# Side-chain replacements in a nanobody against a Streptomyces carrier domain-containing protein

Target sequence: MTDHHTAPPEPTAPGRVRAVVTEEWSGALGLPRSPQLRGDEDFFEIGGNSMQAIVMLDRIGARLAVEPSVEALYLDGTLDALVEHCEDVVREEHRAGHVTGGRDTGPR

Starting nanobody: QLQLVESGGGLVQAGGSMRLSCAASGSIDLRNMGWHRQAPGKQRELVAAILSEVGAADDSVKGRFTISRDNTKNTVYLQMNSLKVEDTAVYYCARFNGRVRDGHYWGQGTQVTVSS

Predicted structure:
Amino acid sequence: MTDHHTAPPEPTAPGRVRAVVTEEWSGALGLPRSPQLRGDEDFFEIGGNSMQAIVMLDRIGARLAVEPSVEALYLDGTLDALVEHCEDVVREEHRAGHVTGGRDTGPR
Amino acid sequence: QLQLVESGGGLVQAGGSMRLSCAASGSIDLRNMGWHRQAPGKQRELVAAILSEVGAADDSVKGRFTISRDNTKNTVYLQMNSLKVEDTAVYYCARFNGRVRDGHYWGQGTQVTVSS
């Protein structure tokens, strides 16, 4: 009865967010997959442009089922900051989506 | 019924300008939108996008194409200047969605033909 795979759609481990973000970061910049990426390098300083950033964020959002803020990336373009931002957004979506299933009072 | 309708395409001489419009029906959120194009024999490619308050254009059209949004008209625009023959394509607007849930993001497209 409860074995249907409608289990909570929550992203699982914190390491998964970093893995997804790192993969899309590398893909956007045309870098080989590498665990050697420095977390303190800025996306734009190492050659990223705004279009690549937008595409990257859209792909991250699709994989994590959230909408990362493009403004957050422009405020701090480092990989570590992006991961932290995405972790925060996933955490917030988990709270909203997990609870909202039976309750919705959001204004529109 | 969720619909995106592109318009404004047509024939233009190289060096000319053209503005495409993407009108959304209903209460579609247009914060996250993109313009794609597909030239004959090529894959569809993103040429401009607006995500939240930030717009950008692909390097191949940088400085020539500008995306903008008018929320009061529920419309996204693509301003194309200094058009080149290689810009000839069917142009599509699409809604970005951080959650991939719906195949209705594409309009039917508008043809842009740039003649030399």

The site was largely helical, with hydrophobic side chains lying beside charged ones. Binder Leu46 in the framework and Ala49 in CDR2 rested on target Met51. Further along CDR2, Leu51 met target Ile54, Leu57 and Val70, Val54 met target Val70 and Tyr74, and Ala56 lay against target Ser50 and Met51. Phe96 in CDR3 covered target Ile54 and Asp58, while framework Asp59 hydrogen-bonded to target Asn49.

Numbering runs sequentially along each chain and follows no antibody scheme. All structures and binding outcomes were computational estimates, and none was measured. Each variant was compared with the template, meaning the best design so far.

## Ala57 to Tyr, Phe96 to Ala, Arg101 to Gly

Replacing binder Ala57 with Tyr, Phe96 with Ala and Arg101 with Gly greatly reduced predicted binding. Ala57 had only grazed target Met51, and Arg101 had no steady partner. Losing the Phe96 ring from target Ile54 and Asp58 was a plausible cost, but no reliable pose emerged to distinguish the effects.

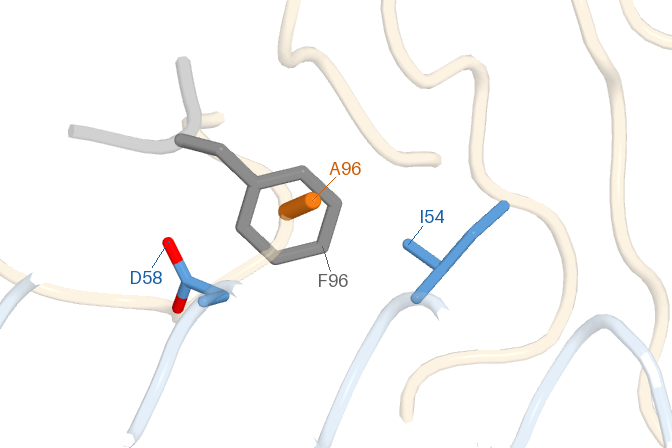
Phe96 to Ala is laid onto the earlier pose, with the old side chain gray, the new one orange, and target Ile54 and Asp58 blue. In every panel, a dashed line is a polar contact in that particular model; the discussion ignores those that don't recur across predictions.

## Ala57 to Tyr

On its own, Ala57 to Tyr in CDR2 was predicted to be harmful. The alanine had sat at the edge of target Met51, and the variant could not be placed confidently. A large ring may have been awkward in this starting arrangement.

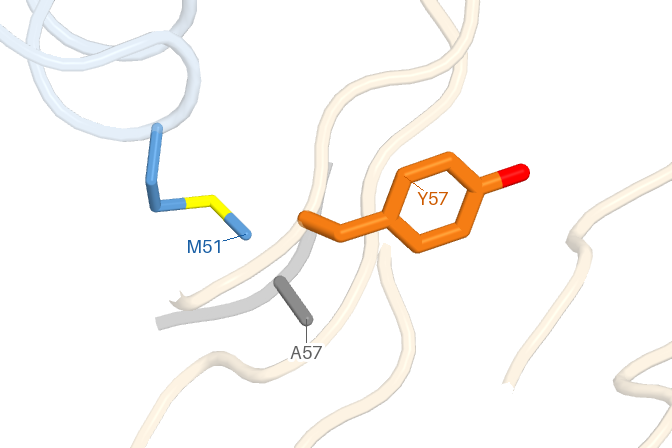
Ala57 to Tyr is shown beside target Met51.

## Gly98 to Phe

Gly98 to Phe in CDR3 had a strongly negative predicted effect. The glycine had just brushed target Asp58, and no convincing complex formed with phenylalanine. The loop may have needed glycine's backbone freedom, or lacked room for a ring.

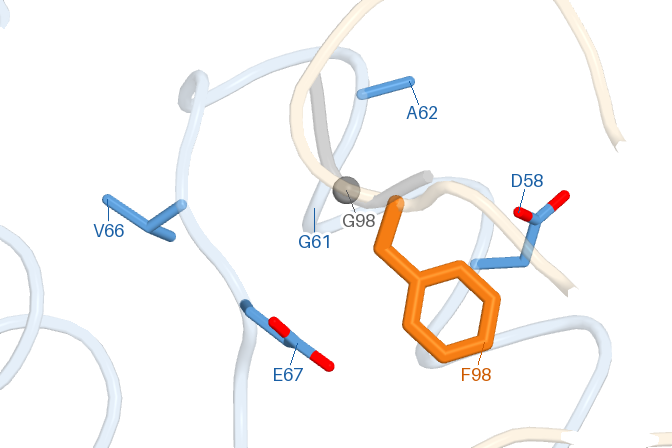
Gly98 to Phe is shown with target Asp58, Gly61, Ala62, Val66 and Glu67.

## Phe96 to Ala

Predicted binding was reduced by binder Phe96 to Ala alone. A methyl group probably could not cover target Ile54 and Asp58 as the ring had, and the pose became uncertain. The starting design appeared to depend on that cover.

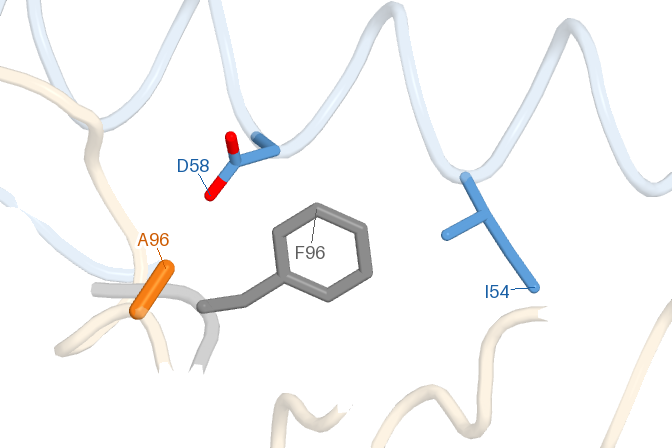
Phe96 to Ala is laid onto the earlier pose beside target Ile54 and Asp58.

## Leu30 to Asn, Asn32 to Leu, Glu53 to Gly

Together, binder Leu30 to Asn, Asn32 to Leu and Glu53 to Gly left predicted binding essentially unchanged. None of the old residues had held a steady contact. In CDR1, Asn30 now hydrogen-bonded to target Glu67 and Leu32 settled against target Ile54, Val55 and Asp58, while Gly53 in CDR2 stayed free.

Binder Asp58 gained contact with target Met51, but binder Ala49 lost it, and Phe96 slipped off target Asp58. Gains and losses may have cancelled, and the starting design remained the template.

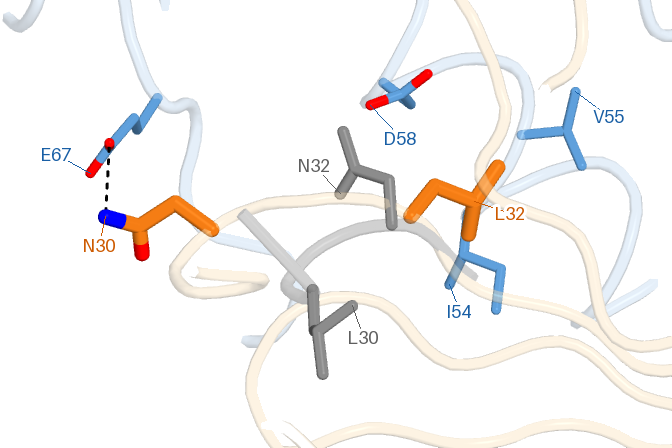
Asn32 to Leu and Leu30 to Asn are shown with target Ile54, Val55, Asp58 and Glu67, the old binder laid onto the new pose.

## Ala49 to Leu, Val54 to Ile, Asp58 to Tyr

The CDR2 replacements Ala49 to Leu, Val54 to Ile and Asp58 to Tyr were predicted to be very harmful. Binder Ala49 and, more faintly, Asp58 had touched target Met51, while Val54 had met target Val70 and Tyr74. Added bulk around the methionine may have caused crowding, though there was no dependable pose to check.

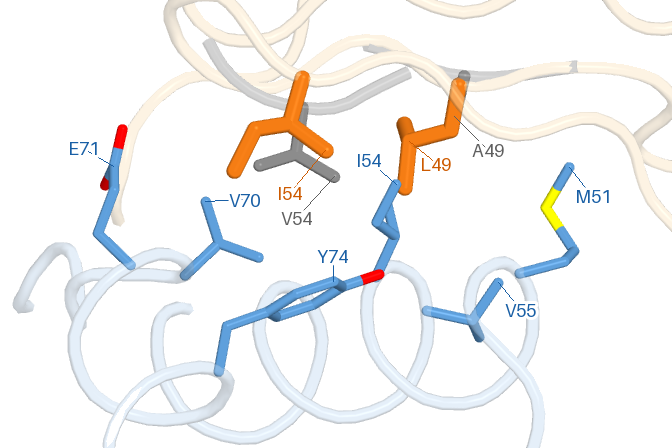
Val54 to Ile and Ala49 to Leu are laid onto the earlier pose near target Met51, Ile54, Val70 and Tyr74.

## Asn32 to Leu, Ala57 to Tyr, Arg101 to Gly

Combining binder Asn32 to Leu, Ala57 to Tyr and Arg101 to Gly improved predicted binding, and this variant became the template. Where asparagine had found no partner, Leu32 covered target Ile54, Val55 and Asp58, a largely nonpolar patch suited to leucine. Tyr57 merely grazed target Met51, as Gly101 did target Arg59.

The pose shifted, bringing binder Leu30 onto target Glu67 and Ala56 onto target Ile54, while Ala49 left target Met51 and Phe96 loosened from target Asp58. Leu32 offered the most visible explanation, but it was not isolated and had also appeared in a neutral combination. Tyr57 was carried forward despite its predicted harm alone.

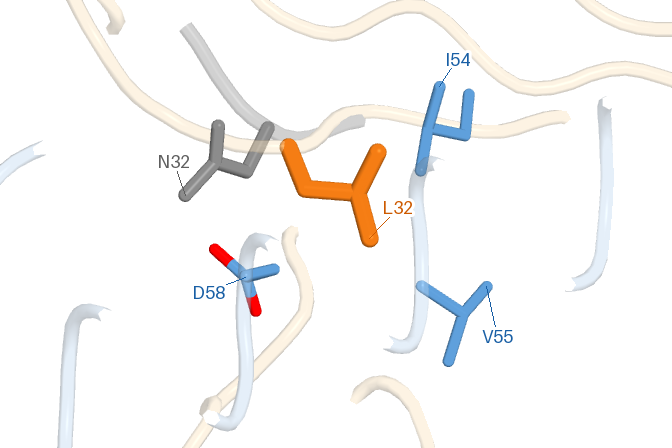
Asn32 to Leu is shown with target Ile54, Val55 and Asp58, the old binder laid onto the new pose.

## Ala56 to Leu

Ala56 to Leu in CDR2 sharply reduced predicted binding. The alanine had fitted against target Ser50, Met51 and Ile54, and the variant gave no trustworthy pose. Leucine probably needed more room than this close approach allowed.

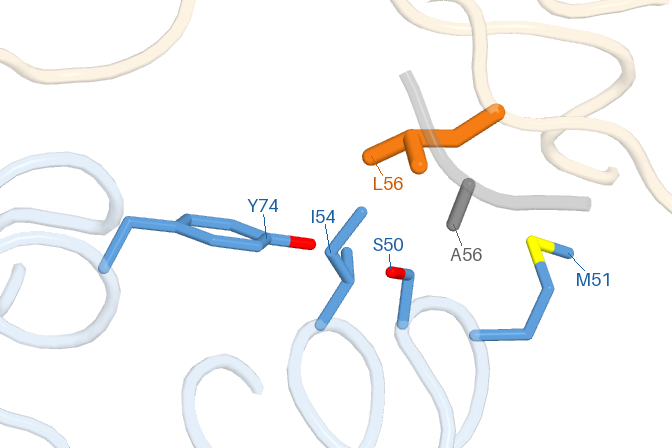
Ala56 to Leu is shown among target Ser50, Met51, Ile54 and Tyr74.

## Arg99 to Leu

The predicted effect of Arg99 to Leu in CDR3 was positive, and the replacement joined the template. Arginine had scarcely reached target Ala62, whereas leucine packed against it. A nonpolar partner suits that methyl group, and removing a positive charge near target Arg63 may also have helped.

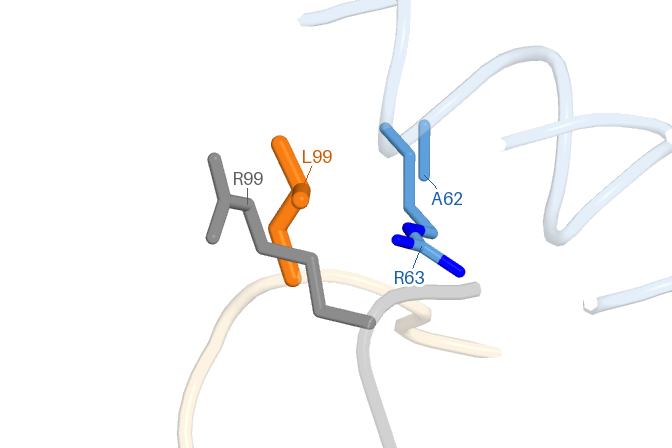
Arg99 to Leu is shown beside target Ala62 and Arg63.

## Ala56 to Leu on the Leu99 template

With Leu99 in place, binder Ala56 to Leu was again predicted to be very harmful. Alanine's fit against target Ser50, Met51 and Ile54 gave way to an uncertain pose, suggesting that space there was still tight.

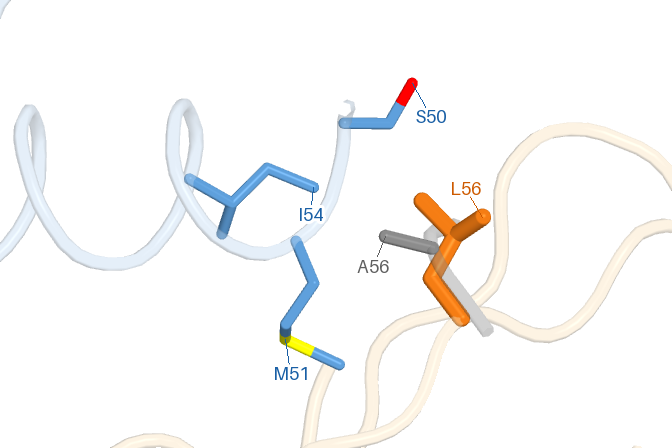
Ala56 to Leu is shown against target Ser50, Met51 and Ile54.

## Ile50 to Phe, Leu51 to Tyr, Ser52 to Arg, Phe96 to Asn

Predicted binding was about the same after binder Ile50 to Phe, Leu51 to Tyr, Ser52 to Arg and Phe96 to Asn, so the template stayed. Tyr51 kept leucine's contacts with target Ile54 and Val70, added Leu57 and Asp58, and hydrogen-bonded to Glu67. Serine had only skimmed target Val70 and Glu71, but the longer Arg52 hydrogen-bonded to the target backbone at Glu67 and Pro68. Binder positions 50 and 96 remained marginal.

The binder's Leu32 backbone also bonded to target Asp58, and its Asp102 formed a salt bridge with target Arg59. However, Val54 lost target Tyr74 and Leu99 lost target Ala62. Polar bonds carry a cost in displaced water, so they may only have offset the lost packing.

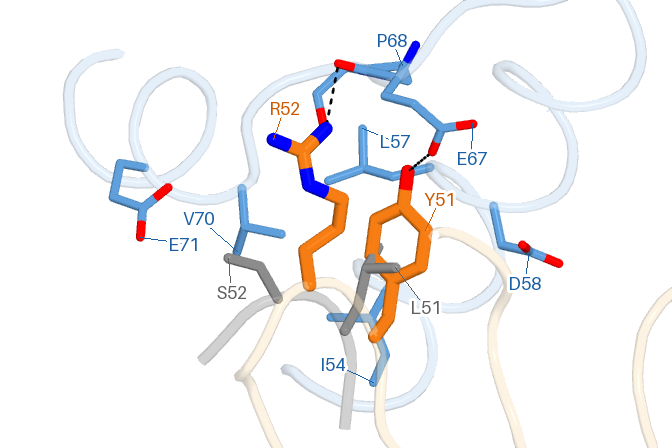
Leu51 to Tyr and Ser52 to Arg are shown with target Ile54, Leu57, Asp58, Glu67, Pro68 and Val70.

## Asp29 to Gly, Leu30 to Asn, Phe96 to Ala, Gly103 to Phe

Binder Asp29 to Gly, Leu30 to Asn, Phe96 to Ala and Gly103 to Phe were jointly predicted to be helpful, and all entered the template. Asn30 exchanged leucine's packing on target Glu67 for a hydrogen bond, a natural match of amide and carboxylate. Binder positions 29 and 103 had no steady contact before or after.

Target Asp58 gained a salt bridge from binder Arg31 and a hydrogen bond from the Leu32 backbone. Binder Leu51 regained target Leu57, while Leu99 lost target Ala62. Phe96 had by now only brushed target Asp58, which may explain why alanine was tolerated. No single replacement could be credited.

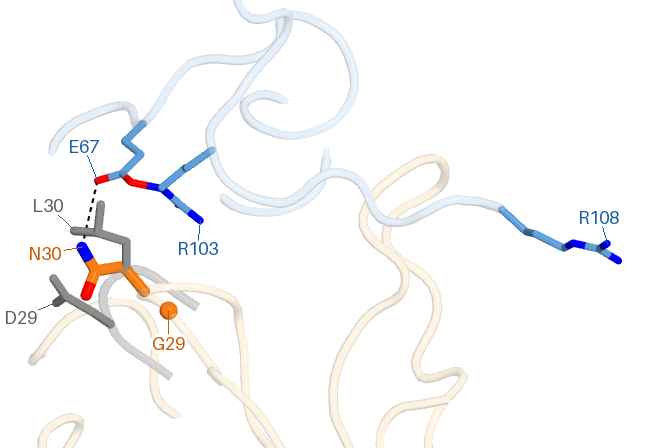
Leu30 to Asn and Asp29 to Gly are shown with target Glu67, Arg103 and Arg108.

## Ser27 to Thr, Ala56 to Leu, Arg95 to Gly, Gly101 to Glu

The variant carrying Ser27 to Thr, Ala56 to Leu, Arg95 to Gly and Gly101 to Glu had much lower predicted binding and no reliable pose. Leu56 alone could have accounted for this. In addition, Gly95 removed a salt bridge to target Asp104, and Glu101 put an acid where glycine had grazed target Asp58 and Arg59. Ser27 had made no steady contact.

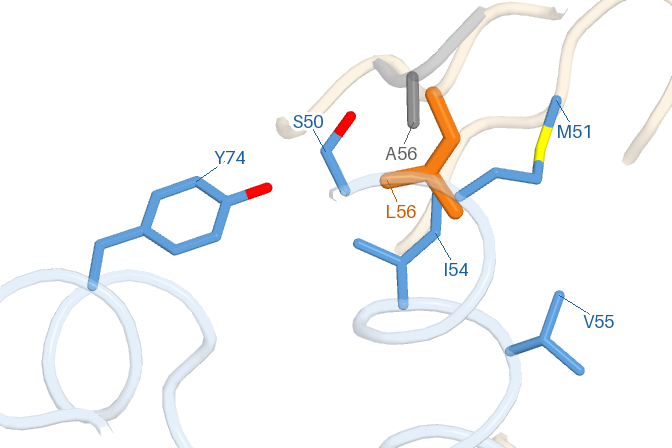
Ala56 to Leu is laid onto the earlier pose among target Ser50, Met51, Ile54, Val55 and Tyr74.

## Val100 to Gly

Val100 to Gly in CDR3 was predicted to be harmless, with no clear gain, and was not retained. Both residues hydrogen-bonded to target Arg59 through their backbone, so the side chain apparently mattered little.

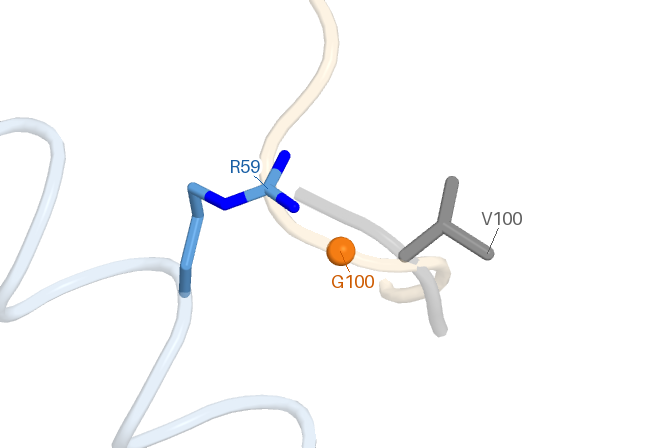
Val100 to Gly is shown beside target Arg59.

## Val54 to Ile

Val54 to Ile in CDR2 left predicted binding about unchanged, and the template kept valine. Isoleucine preserved the contacts with target Val70 and Tyr74 and also reached Glu71. This tolerance hinted that the replacements at binder positions 49 and 58 had caused the earlier loss, although the template had since changed.

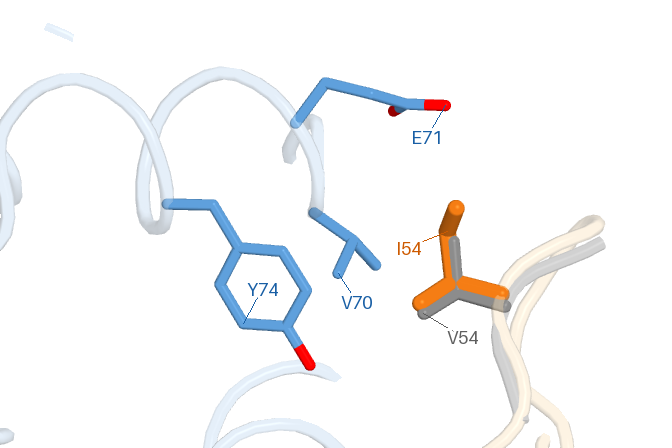
Val54 to Ile is shown with target Val70, Glu71 and Tyr74.

## Asn30 to Leu, Leu32 to Asn, Asn97 to Asp, Val100 to Gly

Binder Asn30 to Leu, Leu32 to Asn, Asn97 to Asp and Val100 to Gly had a large negative predicted effect, and the complex could not be modelled with confidence. Asn97 had lacked a steady partner, and Gly100 had been tolerated alone. Suspicion therefore fell on the CDR1 reversions, which removed the amide bonded to target Glu67 and the leucine covering target Ile54, Val55 and Asp58.

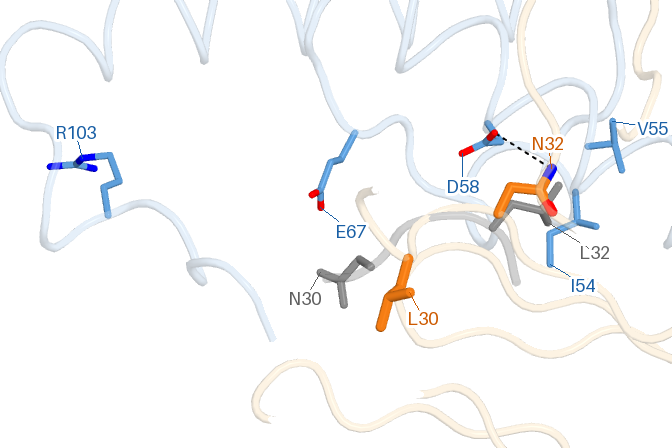
Leu32 to Asn and Asn30 to Leu are shown with target Ile54, Val55, Asp58, Glu67 and Arg103.

## The final design and what the target favored

The best design carried Asp29 to Gly, Leu30 to Asn, Asn32 to Leu, Ala57 to Tyr, Phe96 to Ala, Arg99 to Leu, Arg101 to Gly and Gly103 to Phe. Its predicted binding was greatly improved over the start, and its interface was confidently modelled.

Final nanobody: QLQLVESGGGLVQAGGSMRLSCAASGSIGNRLMGWHRQAPGKQRELVAAILSEVGAYDDSVKGRFTISRDNTKNTVYLQMNSLKVEDTAVYYCARANGLVGDFHYWGQGTQVTVSS

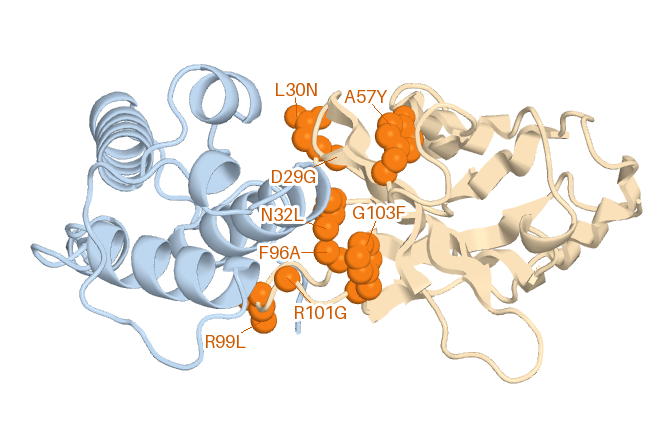
The final complex shows the target in pale blue and the binder in pale orange, with side chains that differ from the start as orange spheres.

The predictions favored a hydrophobic centre, with aliphatic side chains at binder positions 32, 46, 51 and 54 covering target Met51, Ile54, Val55, Leu57, Val70 and Tyr74, and a small alanine at binder position 56. Around it they favored polar partners for the target's charges: binder Asn30 for Glu67, Arg31 and the Leu32 backbone for Asp58, Arg95 for Asp104, and Asp102 and the position 100 backbone for Arg59. Leucine was preferred to arginine at binder position 99, although its packing did not persist.

The predictions argued against bulk at binder position 56 and, on the starting design, at position 98. Trimming binder Phe96 was tolerated only in later combinations, when Leu32 covered the same target patch. Extra contacts alone were a poor guide, since several variants added them without improving predicted binding.